Substitutions in a minibinder against an F5/8 type C domain-containing protein

The target was an F5/8 type C domain-containing protein from Alphaproteobacteria.

Target sequence: MTPERDSASRLFPVEAIPPAVYAADTTPAIIDLRDFRSATLLLHLGAGGITFSTANKIEFVLTHSDDGTTFTPVTDSDVLKDALAPATVTNGIVRALTAAHAAATIQKLGYIGGKPFAKLQADFSGTHGTGTAIAASVVRSGATIEGIV

Starting binder sequence: SRRERNIRILREFLEYAVEELEGSPGEELARNIREAMRRIVEEAERGGGSREEVVEALRKILRIFDIAGPEDPFLEEILERLREVAEEKIREL

Folding the sequences together gives this model.
């Protein structure tokens, strides 16, 4: 029996994109999802140093892997979409900044693909001026092994 | 055929899960869940409906409710019933 029963003790966040101002592609680290039933991406985005467009955009690419070595793009059946998701997940693009937004936003995406490893990259196209503040975390939950350390 | 039977079993589960979502207080979330389940089933159909593909589709559907359930007691409550029915469907495969 675990000593703690609050919701925080059951949530195991890992950094997906370190918090910083970015103007170019991130280099994603491997996100270890082993031993968890659930994974939720949290994405905190600033307004940006430019007005986003189809030419000057940021696309968030989620890939996953059975073995931690070969990563393939997620598809429509691997995520729980909302109104902010693209109509079709193409090349793993699960979020895109392609139009102006007035303020910082926090966004959530469920990963349901079930593979043990994932990566999240911010992929920049065009010019980005002073850059965009980005942070991303993956919250792992529903641990299948009690006492995950 | 076996593959056709497997897809029929998966479609039966989808219909049951959609019925359980009726009466959800969160209309937008319920719509998103129905769309996610439909996409999962369509992918298994396109893959030809092997036992492994259908089992994975059922597991993906349950993961939707694992993610959404903690924030919505309605969804958390139906998850237990969905797990039982999914286990029954897996045994039928």
């Amino acid at each position: 029996m675990t000593p703690e029963r609050d919701s925080a003790s059951r949530l195991f966040p890992v950094e997906a994109i370190p918090p910083a101002v970015y103007a170019a592609d991130t280099t994603p680290a491997i996100i270890d999802l082993r031993d968890f039933r659930s994974a939720t991406l949290l994405l905190h985005l600033g307004a940006g140093g430019i007005t986003f467009s189809t030419a000057n955009k940021i696309e968030f690419v989620l890939t996953h892997s059975d073995d931690g070595t070969t990563f393939t793009p997620v598809t429509d059946s691997d995520v729980l979409k909302d109104a902010l998701a693209p109509a079709t997940v193409t090349n793993g693009i699960v979020r895109a900044l392609t139009a102006a937004h007035a303020a910082a936003t926090i966004q959530k995406l469920g990963y349901i693909g079930g593979k043990p490893f994932a990566k999240l990259q911010a992929d920049f196209s065009g010019t980005h001026g002073t850059g965009t503040a980005i942070a991303a975390s993956v919250v792992r939950s529903g641990a299948t092994i009690e006492g995950i350390v | 055929s076996r593959r056709e039977r497997n897809i029929r079993i998966l479609r039966e589960f989808l219909e049951y899960a959609v019925e359980e979502l009726e009466g959800s207080p969160g209309e937008e979330l319920a719509r998103n869940i129905r769309e996610a389940m439909r996409r999962i089933v369509e992918e298994a159909e396109r893959g030809g409906g092997s036992r492994e593909e259908v089992v994975e589709a059922l597991r993906k559907i349950l993961r939707i409710f694992d993610i959404a359930g903690p924030e919505d007691p309605f969804l958390e409550e139906i998850l237990e019933r969905l797990r039982e029915v999914a286990e029954e469907k897996i045994r039928e495969l």

All structures and binding outcomes here were predicted by computation, and none was measured.

1. With tyrosine in place of Ile40 and leucine in place of Glu43, both in the binder's second helix, predicted affinity decreased sharply from the starting baseline. Tyr40 kept the packing on target Ser77 and also reached target Ile112, but Leu43, whose side chain cannot hydrogen bond, lost the glutamate's hold on Ser77. The binder shifted, and its Arg39 left target Asp76 and Lys81. Either the added bulk or the missing bond could have been responsible.

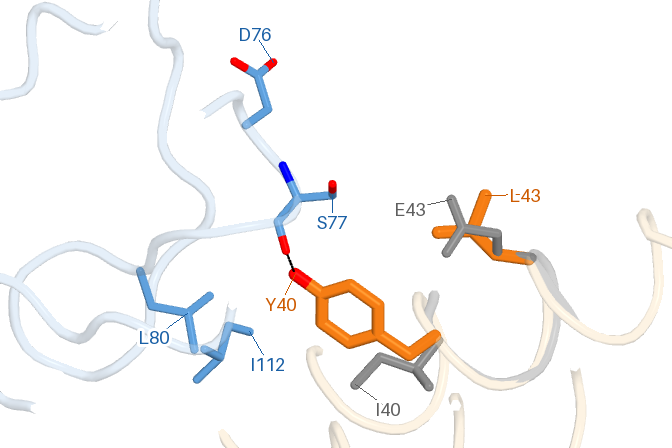
Tyrosine in place of Ile40 and leucine in place of Glu43, with the old binder overlaid on the new pose, old side chains in gray, new ones in orange, and target Asp76, Ser77, Leu80 and Ile112 in blue. Each close-up shows one of several predicted models, with close polar atoms joined by dashes; the description keeps to bonds found in a majority of the models.

2. Arginine in place of Tyr16 in the first helix, with tyrosine in place of Leu75 in the fourth, made the modelled interaction stronger. Neither position had steady contact with the target before or after. Elsewhere, binder Asn32 gained a hydrogen bond to the backbone of target Lys81, while binder Arg39 stopped packing on Lys81 and formed a salt bridge with target Asp76. The effect was presumably indirect and could not be assigned to either substitution. This variant became the baseline.

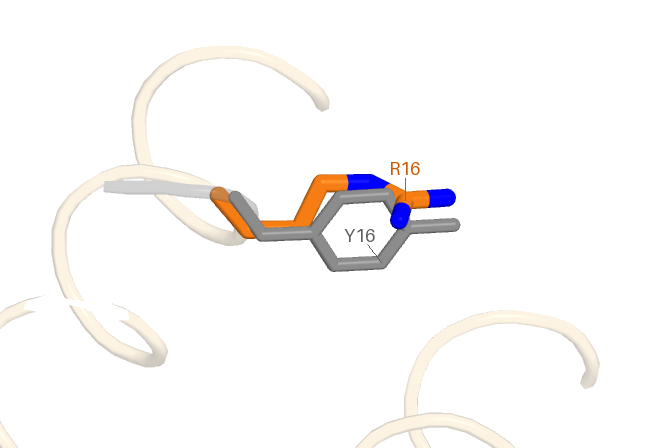
Arginine in place of Tyr16, with no target residue near enough to draw.

3. Aspartate in place of Gly26, in a binder loop, increased predicted affinity. Neither residue made steady contact with the target, so the contacts offered no explanation, although replacing a glycine can stiffen a loop. Asp26 joined Arg16 and Tyr75 in the baseline.

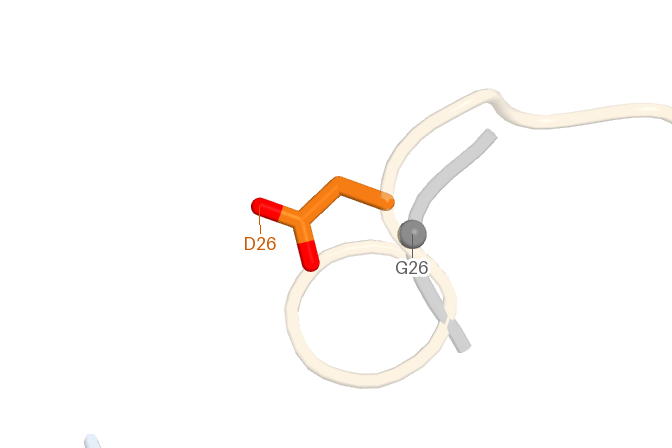
Aspartate in place of Gly26, with no target residue within drawing range.

4. Glutamate in place of both Ala36 in the second helix and Asp66 in the third was predicted to destabilize the complex severely. Glu66 preserved the salt bridge to target Arg37. Ala36 had only grazed target Val79 and Leu80, whereas Glu36 pressed on Leu80, plausibly an awkward neighbor for a charged group. The binder moved toward target residues 83 to 85, losing its Asn32 hydrogen bond to target Lys81 and its Ile40 packing on target Ser77.

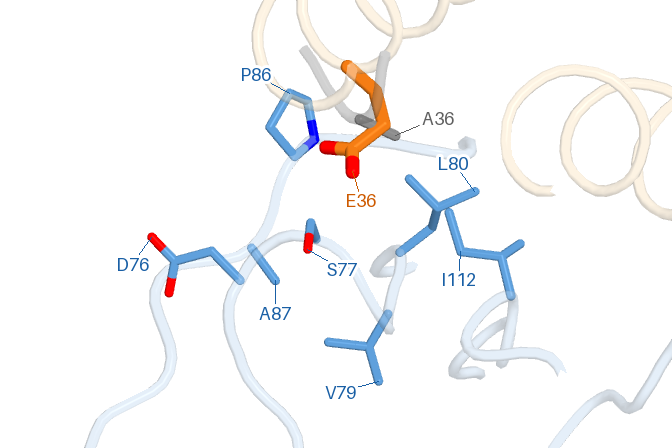
Glutamate in place of Ala36, shown with target residues including Val79, Leu80 and Ile112.

5. The modelled interaction became much weaker with lysine in place of Ile33 in the second helix and glutamine in place of Glu71 in the third. Lys33 leaned on target Leu80, which the isoleucine had only brushed. Gln71 lay against target Arg10, and the former salt bridge to target Lys108 was gone. In the altered pose, binder Ile64 came off Leu80, and binder Asn32 and Arg39 lost their hydrogen bond and salt bridge.

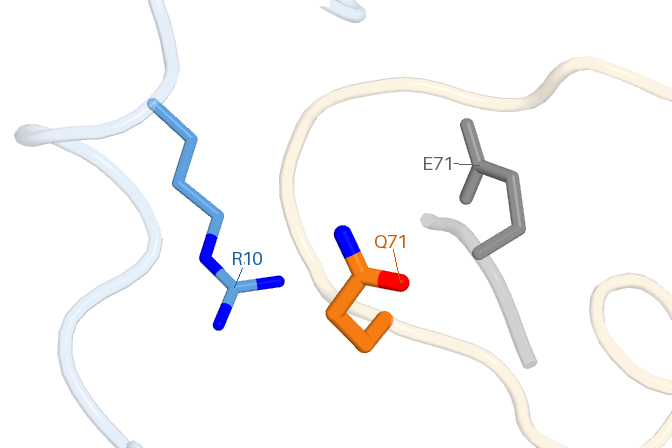
Glutamine in place of Glu71 near target Arg10, with the old binder superimposed on the new pose.

6. Arginine in place of Glu71 decreased predicted affinity. The glutamate had paired with target Lys108, but the arginine found no lasting partner. A positive side chain facing that lysine was probably repelled.

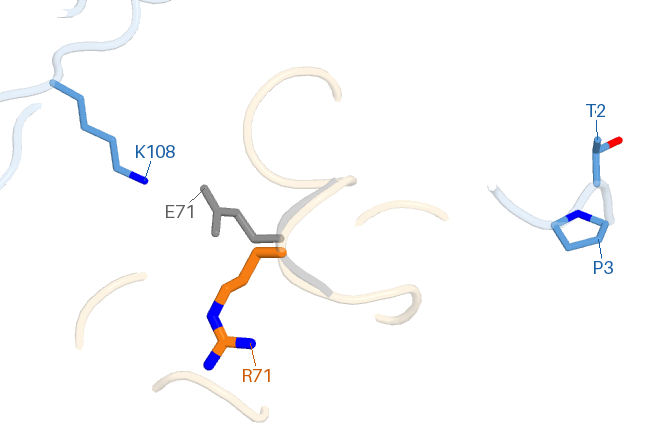
Arginine in place of Glu71, shown with target Thr2, Pro3 and Lys108.

7. Glutamate in place of Asp66, this time alone, weakened the modelled interaction. Both acids packed on target Arg37 and formed a salt bridge with it, so the contacts did not account for the difference; the shorter side chain may simply have fitted better. The loss was smaller than in variant 4, suggesting that Glu36 had added to the damage there.

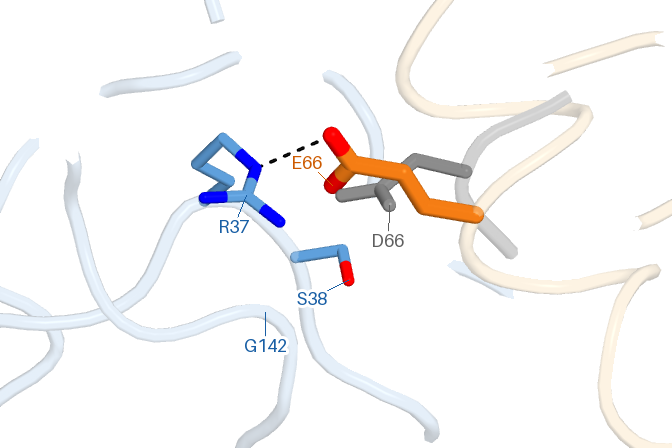
Glutamate in place of Asp66, shown with target Arg37, Ser38 and Gly142.

8. With isoleucine in place of both Lys60 and Pro70 in the third helix, predicted affinity decreased steeply, and the binder could not be placed reliably on the target. Pro70 had made no steady contact. Lys60 had hydrogen bonded to the side chain and backbone of target Ser77, formed a salt bridge with target Asp78 and rested on target Gly113. Isoleucine can supply none of those polar interactions, making position 60 the likelier cause, though it was not tested alone.

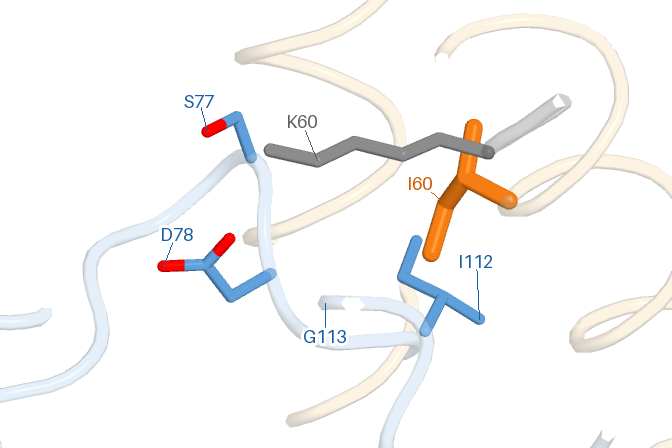
Isoleucine in place of Lys60, with the variant overlaid on the earlier design's pose beside target Ser77, Asp78, Ile112 and Gly113.

9. Tyrosine in place of Ile33, with glutamate in place of Pro70, was predicted to destabilize the complex greatly. Tyr33 still only skimmed target Leu80, and Glu70 gained packing on target Ser141. Binder Glu43 also gained a hydrogen bond to target Thr75. These additions apparently did not offset the losses: binder Arg39 gave up its salt bridge to target Asp76, and binder Lys60 left the backbone of target Ser77 and its packing on Gly113.

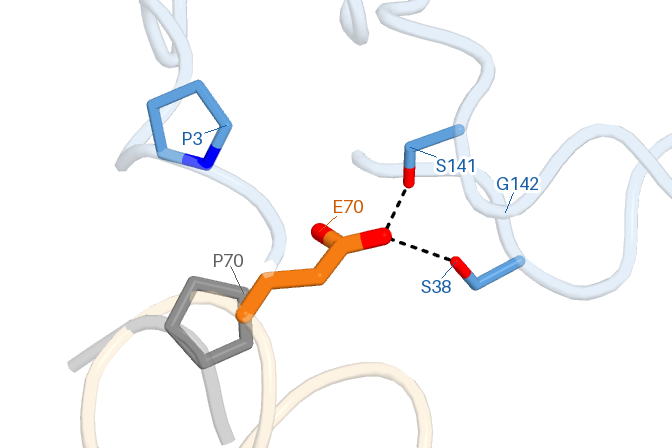
Glutamate in place of Pro70, shown with target Pro3, Ser38, Ser141 and Gly142.

10. Leucine in place of Ile33 and threonine in place of Ile67 left the modelled interaction far weaker. Ile67, in the third helix, had packed on the target's strand residues Ser38 and Gly110. Both new side chains met target Leu84 instead, as the binder slid toward target residues 84 to 86 and its Asn32 and Arg39 let go of target Lys81 and Asp76. The smaller, more polar threonine may have covered the strand surface poorly, but Leu33 could also have contributed.

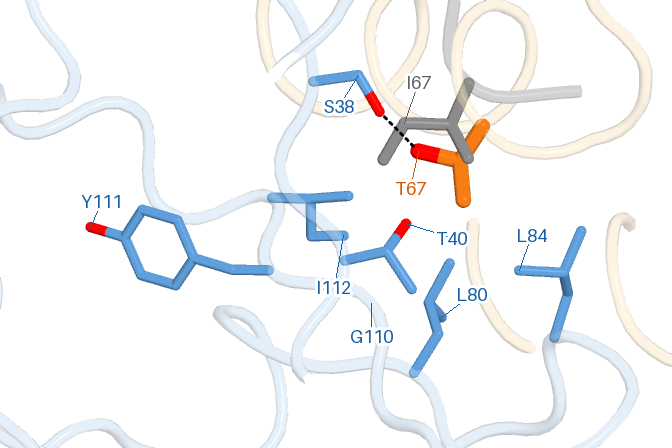
Threonine in place of Ile67, among target residues including Ser38, Leu80, Leu84 and Gly110.

11. Predicted affinity decreased with glutamate in place of Leu29 in the second helix. The leucine's light touch on target Leu80 disappeared, as did the polar links from binder Asn32 and Arg39 to target Lys81 and Asp76, although binder Arg63 gained packing on target Arg37. Even a marginal nonpolar contact may have helped seat this helix.

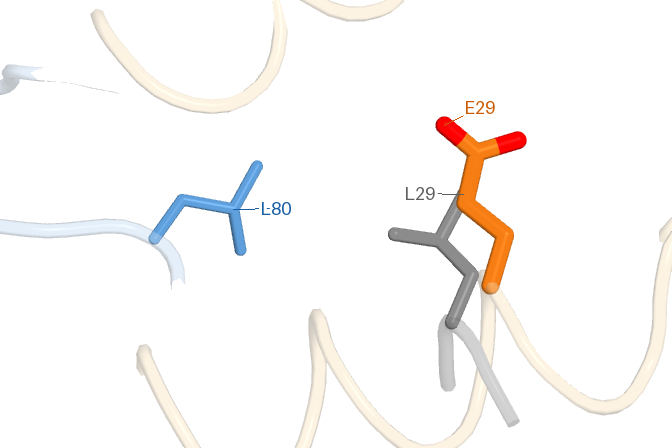
Glutamate in place of Leu29, shown with target Leu80.

12. Valine in place of Ile64, in the third helix, left predicted affinity essentially unchanged. Both residues packed on target Leu80 and Ile112, so this nonpolar patch seemed to tolerate a slightly smaller branched side chain. The baseline kept Ile64.

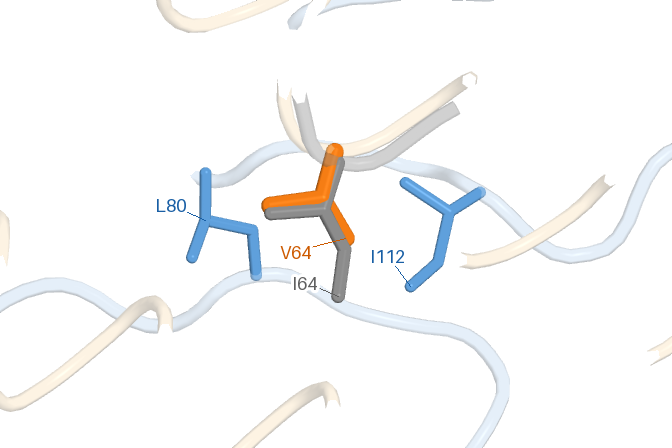
Valine in place of Ile64, shown with target Leu80 and Ile112.

13. With glutamine in place of Glu71 as the only substitution, the modelled interaction stayed about as strong. A hydrogen bond to target Lys108 replaced the salt bridge, suggesting that a neutral polar partner was enough. This also implicated Lys33, alone or in combination, in the large loss in variant 5. The baseline retained Glu71.

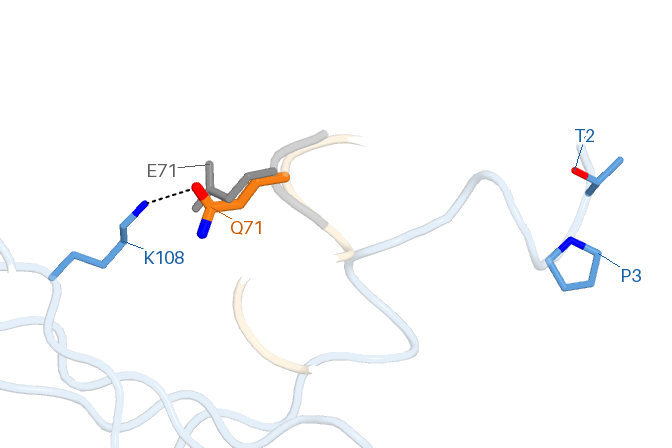
Glutamine in place of Glu71, shown with target Thr2, Pro3 and Lys108.

14. Lysine in place of Arg63, in the third helix, was predicted to destabilize the complex markedly. The arginine had hydrogen bonded to the backbone of target Ile112 and packed on both Ile112 and Gly114. Lysine kept only the Ile112 packing and bonded to the backbone of target Arg37 instead. Since the charge was unchanged, arginine's reach and flat guanidinium group were probably what suited this loop.

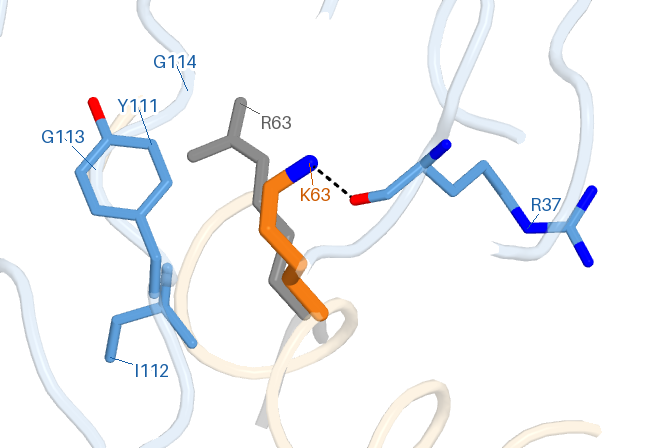
Lysine in place of Arg63, shown with target Arg37 and residues Tyr111 to Gly114.

15. Glutamine in place of Pro70, with alanine in place of Tyr75, decreased predicted affinity. Gln70 added a hydrogen bond to target Ser141, and position 75 remained without steady target contact. The bond from binder Asn32 to target Lys81, which had arrived with Arg16 and Tyr75, was lost. That hinted at a supporting role for Tyr75, although the paired substitutions left the cause open.

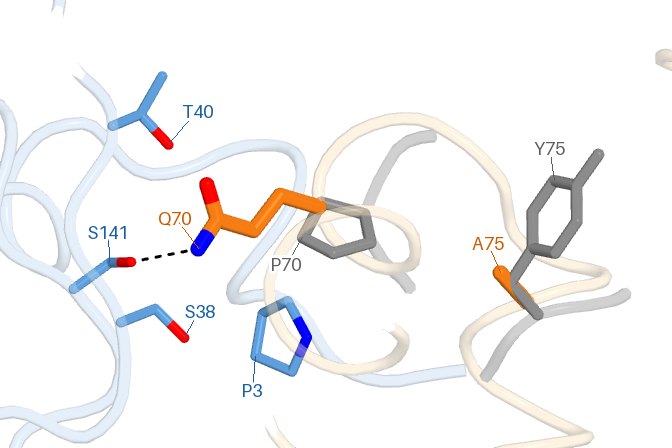
Glutamine in place of Pro70 and alanine in place of Tyr75, shown with target Pro3, Ser38, Thr40 and Ser141.

The best design was variant 3, carrying Arg16, Asp26 and Tyr75. Its predicted affinity was far higher than the starting binder's and its interface was modelled with confidence, although none of these residues made steady contact with the target.

Final binder sequence: SRRERNIRILREFLERAVEELEGSPDEELARNIREAMRRIVEEAERGGGSREEVVEALRKILRIFDIAGPEDPFYEEILERLREVAEEKIREL

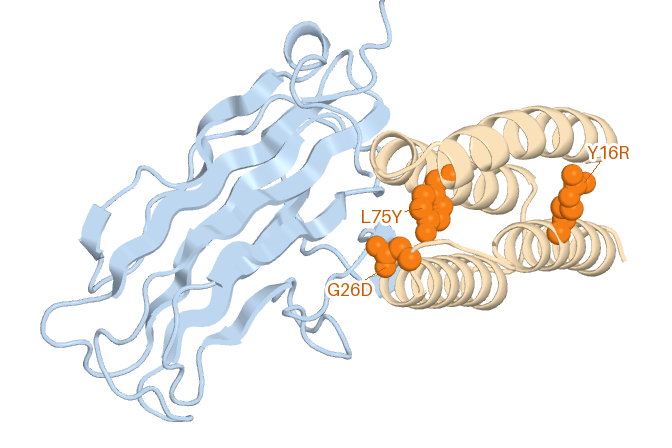
The final complex, with the target in pale blue, the binder in pale orange and side chains differing from the start as orange spheres.

The predictions favored an interface carried by the binder's second and third helices. The clearest preferences were arginine at 63 against the target's Ile112 to Gly114 loop, and aspartate over glutamate at 66 facing target Arg37. Position 71 suited glutamate or glutamine beside target Lys108, and position 64 suited isoleucine or valine on target Leu80 and Ile112. With less direct evidence, the predictions favored binder Arg39, Ile40, Glu43 and Lys60 around the target's Asp76 to Asp78 helix, binder Asn32 at the backbone of target Lys81, and binder Ile67 over target Ser38 and Gly110.

They disfavored lysine at 63, arginine at 71 and charged residues near target Leu80 at binder positions 29, 33 and 36, though only 29 was tested alone. No variant that replaced Pro70 or reached target Leu84 or Ser141 improved predicted binding. The predicted gains came from substitutions outside the contact surface that left its main polar interactions in place.